Student: The target is the gliding motility lipoprotein GldH from Bacteroidota: MKKFYLIIIIVIIAIDTQSCKDKETIIYEKEILLNNNLWAKNEIIKFNFNINDTSKIYSCLIKIKIDTNYTYNKFIFSTTLKTPDGSYRQSGFETQIDEDYKQKFIDKEEGVMIIEKEIYNNVKFKEKGEYEIGVMHNLPQDIFNVRSVEVKVIEGRG

The starting design is a 63-residue minibinder: MSLLDRVRDIAGPNAELLGSSDGDSEVPFDVFVPGPPENPDERIIALADLALGKRVRQLRPRR

Folding the sequences together gives this model.
């Protein structure tokens, strides 16, 4: 009889912890498909979203789906965040593409490698209004191996 | 010529480096440009080309 009560207690505790994790809200999510997998050099892929509550924290994630035939040892990209007043922040990123990466991050259904990067983690936006995330690759030429670029903006708790 | 001087030549005299922008980080640069600047996309492209310099020499074909 005491063992049965222990099982019930464990289930109640698990439910409470799951409830605490469900406070994030996706306020923006868009995937842009690239025609013929072409991402031109100097092409900035742009994502526009609105922030209505400056008292909240936000996280921004990038997902890039790349054909498994991609030939370089790393993928290099940069992002811009333009604020409503016209200011911007520009940041560079790189991901090593080695055999271990390919084994862990291949989406079997689509036949792609997925590069996922949290470019902003729990940040506040100072202004209400329209923001723009721009994404560009920093390889030295046009690349023909990119299926899509996706941006996700998540509103979190303070 | 410092990195900040080169960034400001491209992005404008009020551009700022954010965080730890040393030459050896996994995030090669992080730049704030107060706005609105003239021709922002051209400046964004030029700054990306500046940052690409050392990183191009680390690119090599896989296989």

How does it sit?

Tutor: Its second strand pairs with a target strand, with binder F29, V31 and V33 making backbone hydrogen bonds to target G92, Q90 and Y88. Its second helix lies across the neighboring sheet, and its tail follows the target loop around Y72. Every structure and binding effect here is computed, not measured.

Student: The first trial is L18I, in the binder's first strand, where leucine rests against target R89. Is that a predicted upgrade or downgrade?

Tutor: Neither; a sideways move. Isoleucine also rests against R89, so either shape seems adequate. The starting design remains the parent.

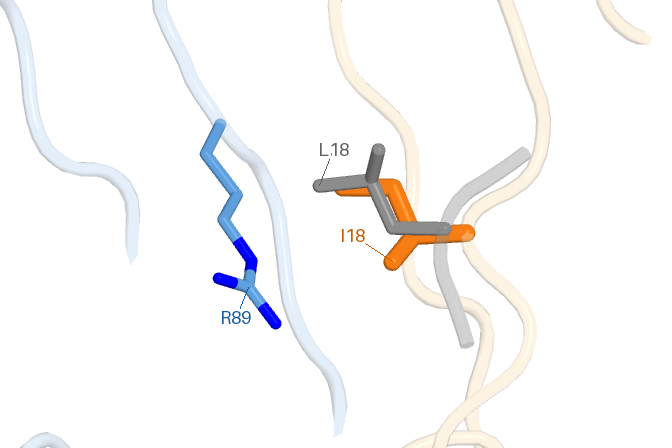
L18I beside target R89, with the old side chain gray, the new one orange and target residues blue. The close-ups each come from a single predicted structure, whose polar contacts are dashed; the text follows the consensus of the predictions, so the two can differ.

Student: In A11S/I45F, the first helix's A11 grazes target Y88, and the second helix's I45 touches target N42. Is the variant predicted to lose affinity?

Tutor: Yes, affinity is lost. F45 reaches target I44 and M136 as well, but the binder shifts, S11 meets target K126, and binder D41 loses its salt bridge to target K46. The ring may be too bulky, though the serine could also be responsible.

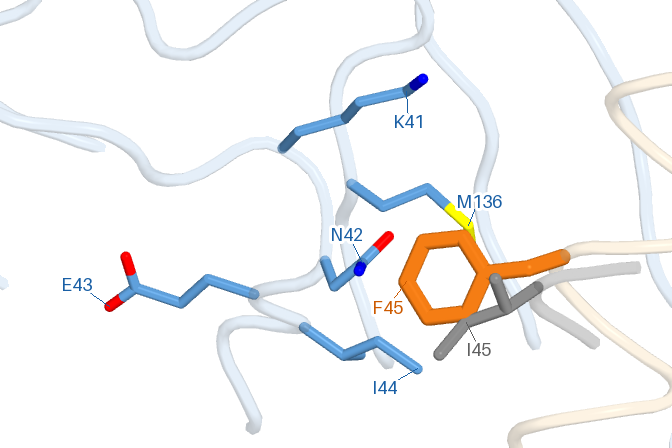
I45F with target K41, N42, E43, I44 and M136.

Student: P40R/I44Q changes the second helix. P40 brushes target K82 and Y88, while binder I44 nestles among target I44, T80, Y88 and Q90. Does predicted binding survive intact?

Tutor: No, it weakens sharply. R40 forms a salt bridge with target E132 but sits near the positive K46 and K82, and Q44 loses target Y88. Charge repulsion and poorer hydrophobic packing are both plausible causes.

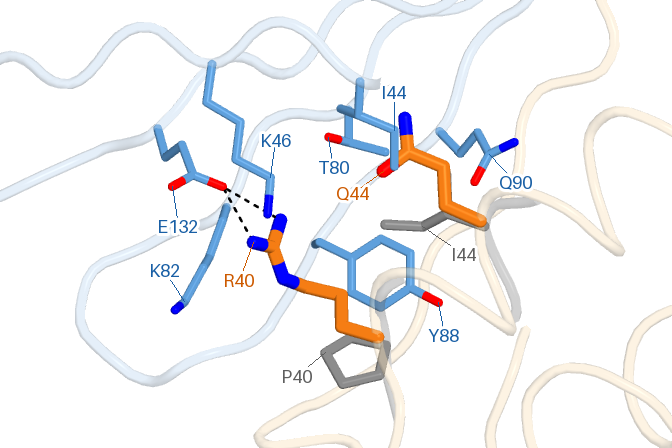
P40R/I44Q with target I44, K46, T80, K82, Y88, Q90 and E132.

Student: I44E/I45W replaces that same nestled isoleucine and its neighbor on target N42. Upgrade or downgrade in the prediction?

Tutor: A large downgrade, with no reliable placement of the binder. Burying a charge at position 44 is probably costly, and tryptophan may crowd position 45, but their effects can't be separated.

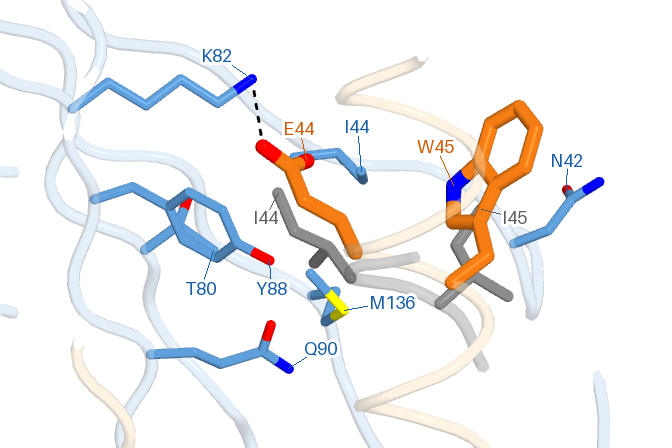
I44E/I45W with target N42, I44, T80, K82, Y88, Q90 and M136.

Student: L47S replaces a second-helix leucine that leans on target Q90. Is affinity expected to fall?

Tutor: Yes, steeply, and the binder has no dependable pose. This substitution stands alone, so position 47 matters. Serine may be too short to support Q90, whose backbone pairs with the binder's strand.

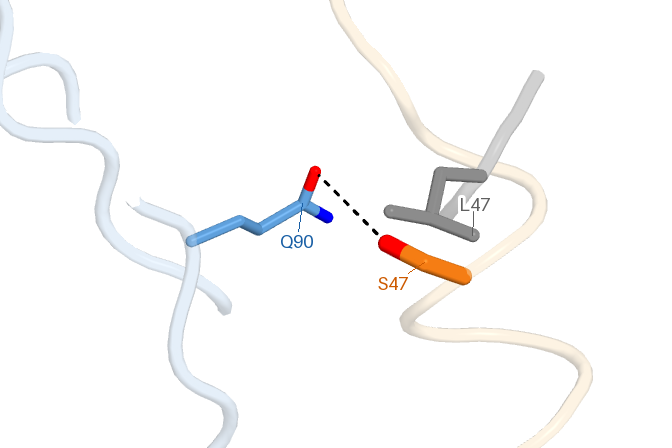
L47S near target Q90.

Student: R60M is in the tail, where arginine lies against target N73 and hydrogen-bonds to it through the backbone. Does modelled binding come through intact?

Tutor: Yes, intact. Methionine loses the packing but keeps the backbone bonds, which suggests the charge is dispensable. With no gain, the parent stays.

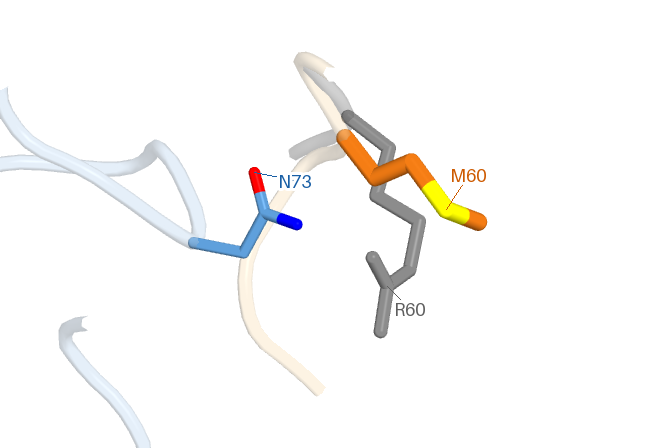
R60M beside target N73.

Student: In F32V/A48I, F32 on the pairing strand touches target S87, and A48 in the second helix touches target M136. Is it a predicted upgrade or downgrade?

Tutor: A large downgrade. V32 contacts target R89 instead, and I48 adds target S78 and N138. However, binder F29 loses its backbone bond to target G92, and binder I44 leaves target Q90. Either substitution could be disturbing how strand and helix sit together.

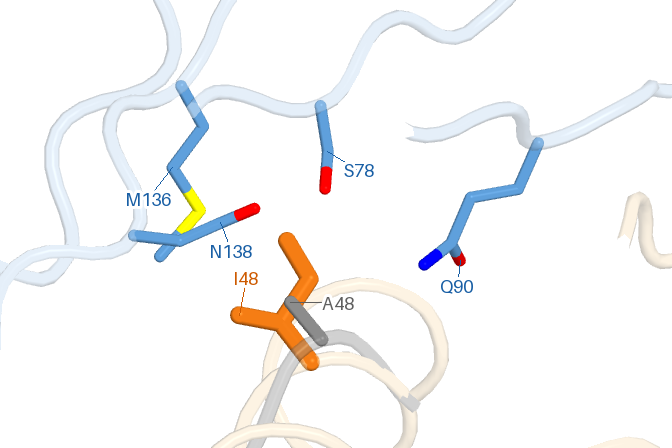
A48I with target S78, Q90, M136 and N138.

Student: P40L/L52I swaps the proline skimming target K82 and Y88, and a second-helix leucine on target N138. Does predicted affinity drop?

Tutor: Yes, it drops. L40 packs against K82 and Y88 and I52 keeps N138, but binder I44 loses Y88. Perhaps leucine competes for that ring, or the beta-branched isoleucine suits the helix less well.

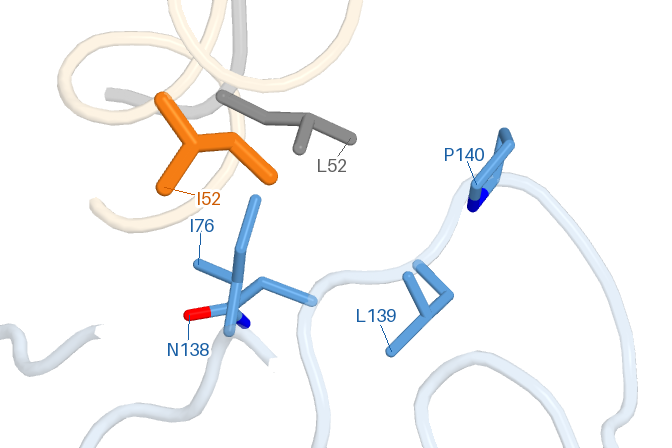
L52I with target I76, N138, L139 and P140.

Student: A11Q/V33A changes two residues at target Y88: A11 just reaches it, while V33 both packs and pairs with it. Does binding hold up in the model?

Tutor: No, it weakens greatly. A33 keeps both kinds of contact and Q11 finds no stable partner, yet the binder shifts, losing contacts from L18 to target R89 and from R55 to target I76. Valine's stronger preference for strands may matter, though neither substitution is isolated.

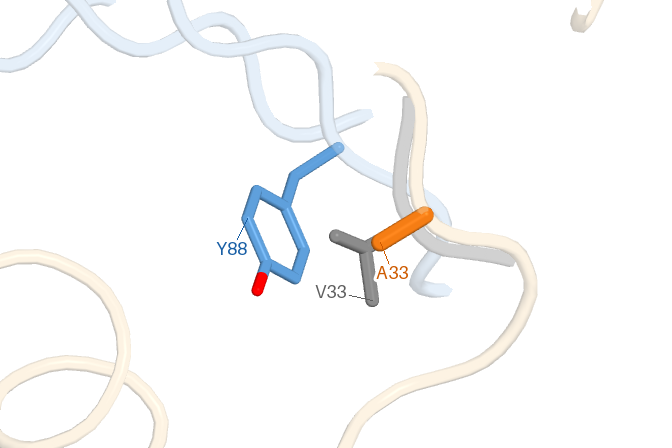
V33A beside target Y88.

Student: A11I/R62Q alters that alanine near target Y88 and a tail arginine lying on target T71 and Y72. Upgrade or downgrade, as computed?

Tutor: Neither, so the parent stays. I11 still only grazes Y88. Q62 keeps the backbone bond to T71, lies on Y72 and N73, and hydrogen-bonds to the backbone of target I97. The tail appears not to need this charge either.

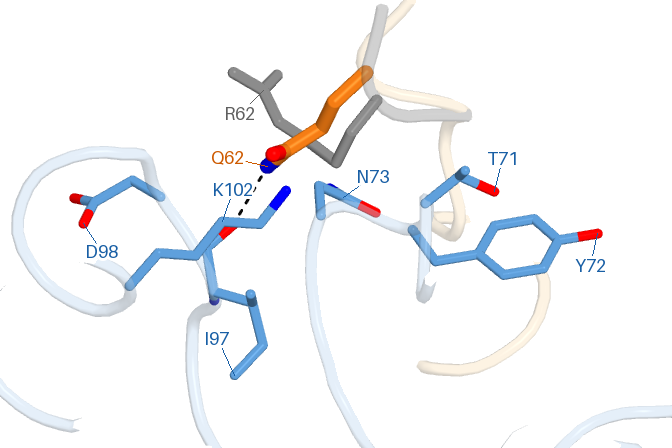
R62Q with target T71, Y72, N73, I97, D98 and K102.

Student: In F29S/I45T, F29 covers target Q90 and pairs with target G92, and I45 touches target N42. Is a loss of affinity predicted?

Tutor: Yes, a large one, and no trustworthy pose emerges. Both substitutions trade hydrophobic bulk for a small polar group, which might undermine the interface or the binder's own fold.

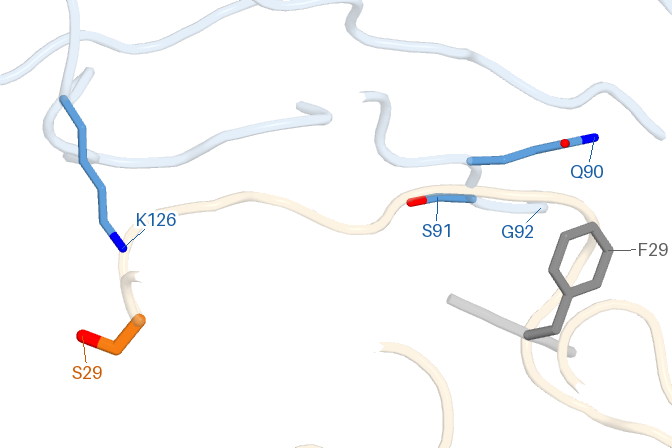
F29S laid onto the parent's pose, with target Q90, S91, G92 and K126.

Student: R60Y returns to the tail arginine on target N73. Does predicted binding survive intact?

Tutor: Yes, essentially unchanged, and the parent stays. Tyrosine keeps the backbone bonds and the packing. Since arginine, methionine and tyrosine fare alike, the backbone probably does the work here.

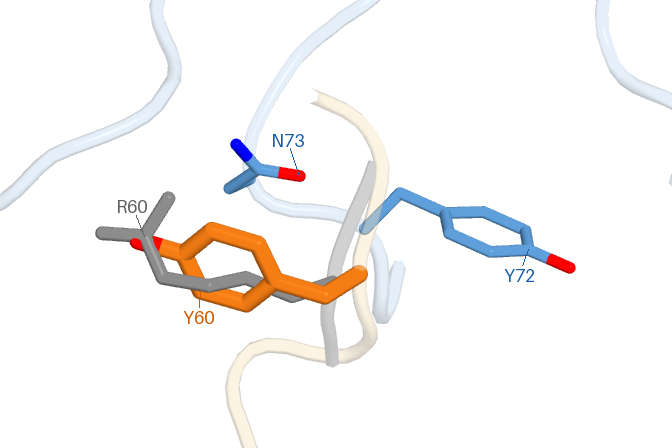
R60Y with target Y72 and N73.

Student: L18V/G35P changes the leucine on target R89 and a loop glycine whose backbone bonds to target S87. Which way does the prediction go?

Tutor: Far down. V18 keeps R89, while P35 presses on target D85, G86 and S87 without the hydrogen bond. Binder F29 also loses its bond to target G92. Proline is rigid and has no backbone NH, making it the likelier culprit, though valine may contribute.

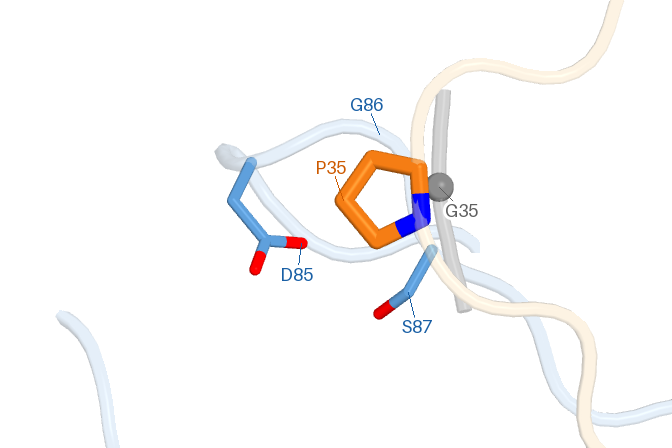
G35P with target D85, G86 and S87.

Student: G35Y/A48W replaces the same glycine at target S87 and the alanine on target M136. Does the variant lose predicted affinity?

Tutor: Yes, it does. W48 spreads over target I76, S78, G92, M136 and N138, hydrogen-bonding to N138. But Y35 loses the bond to S87, and binder D49 loses its salt bridge to target K41. Added contact need not mean a better fit, and the loop may need glycine's flexibility.

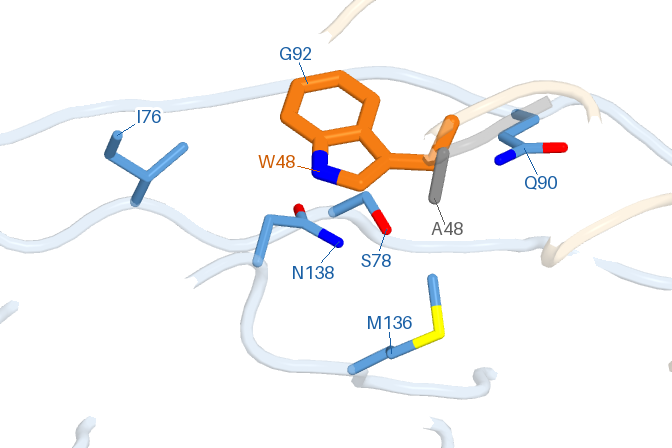
A48W with target I76, S78, Q90, G92, M136 and N138.

Student: L47N revisits the leucine on target Q90. Is binding expected to stay intact?

Tutor: Yes, at about the same level, so the parent stays. Asparagine hydrogen-bonds to Q90, apparently compensating for the lost packing. Polarity alone therefore seems not to explain serine's result, and reach may matter more.

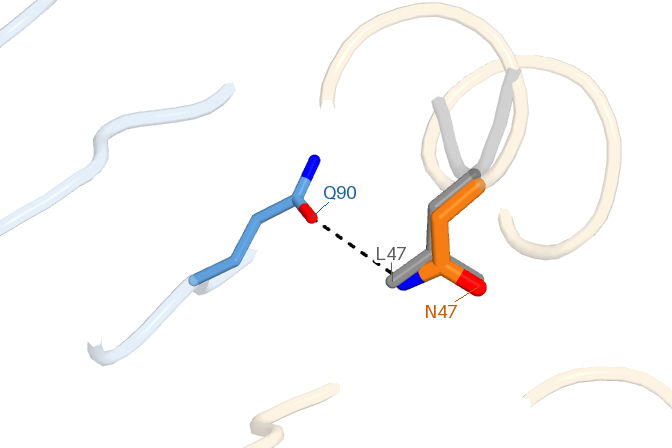
L47N beside target Q90.

Student: P37L sits in the loop before the second helix, where proline touches target Y88. A predicted upgrade or downgrade?

Tutor: An upgrade, and this variant becomes the parent. Leucine still touches Y88, and binder L52 gains target G92, while contacts with target M136, K41 and I76 are lost. Those changes don't clearly explain the gain; a more flexible loop may let the helix settle differently.

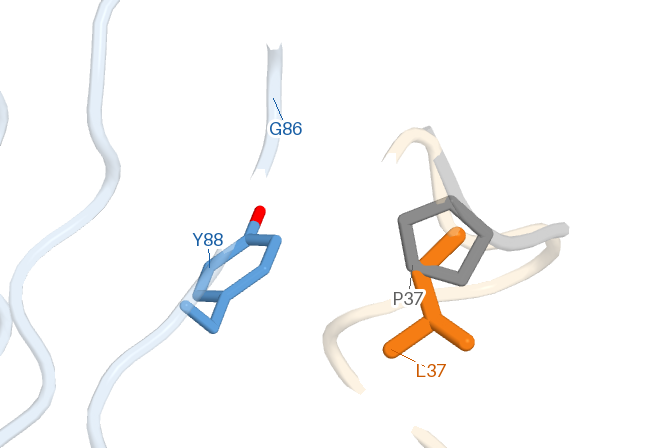
P37L with target G86 and Y88.

Student: On that parent comes P28V/D41E. P28, on the pairing strand, lies against target G92 and F93. D41, in the second helix, touches target I44 and forms a salt bridge with target K46. Is affinity lost in the prediction?

Tutor: No, it rises, and both substitutions join the parent. V28 keeps the packing and adds a backbone bond to G92, while E41 preserves aspartate's contacts. Binder L37 no longer touches target Y88. Valine supplies the backbone NH that proline lacks, which plausibly extends the strand pairing, but glutamate may share the credit.

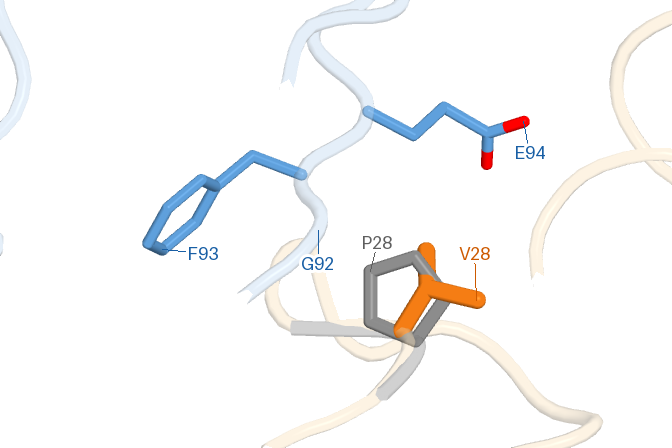
P28V with target G92, F93 and E94.

Student: L47A shortens the new parent's leucine on target Q90. Does modelled binding survive intact?

Tutor: No, it weakens, so leucine stays. Alanine hardly reaches Q90. Taken with serine and asparagine, this suggests position 47 must be long enough to engage that glutamine, through either packing or a hydrogen bond.

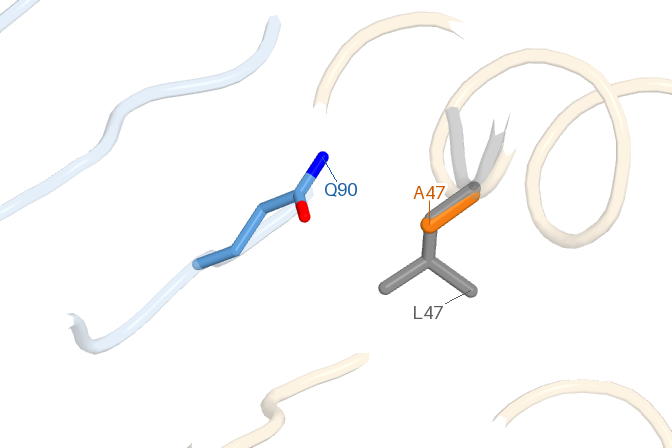
L47A near target Q90.

Student: Which design comes out best overall?

Tutor: The one carrying P28V/P37L/D41E, which has a confidently modelled interface and is predicted to bind far better than the start: MSLLDRVRDIAGPNAELLGSSDGDSEVVFDVFVPGPLENPEERIIALADLALGKRVRQLRPRR

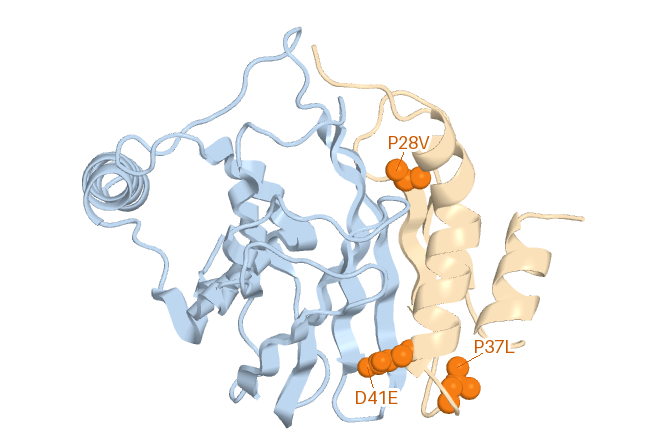
The final complex, with the target pale blue, the binder pale orange and side chains that differ from the start as orange spheres.

Student: So what does this target want from a binder?

Tutor: The predictions favor a strand paired along target Y88 to G92, with backbone bonding continuing to E94. The best design uses binder V28, F29, V31 and V33 there, hydrophobic residues that suit a strand, with D30 opposite target R89 and glycine at 35. Replacing proline helps at 37 and probably at 28.

On the helix, they favor hydrophobic I44 against target T80, Y88 and Q90, a side chain at 47 that reaches Q90, and an acid at 41 facing target K46. In the tail, binder L59 packs among target Y72, K74, I76, L139 and P140, while 60 and 62 keep their backbone bonds with varied side chains.

Short residues at 47 are the clearest thing to avoid. On the weaker evidence of paired substitutions, the predictions also disfavor polar residues at 29 or 44, arginine at 40, replacing G35, shrinking F32 or V33, and extra bulk at 45 or 48.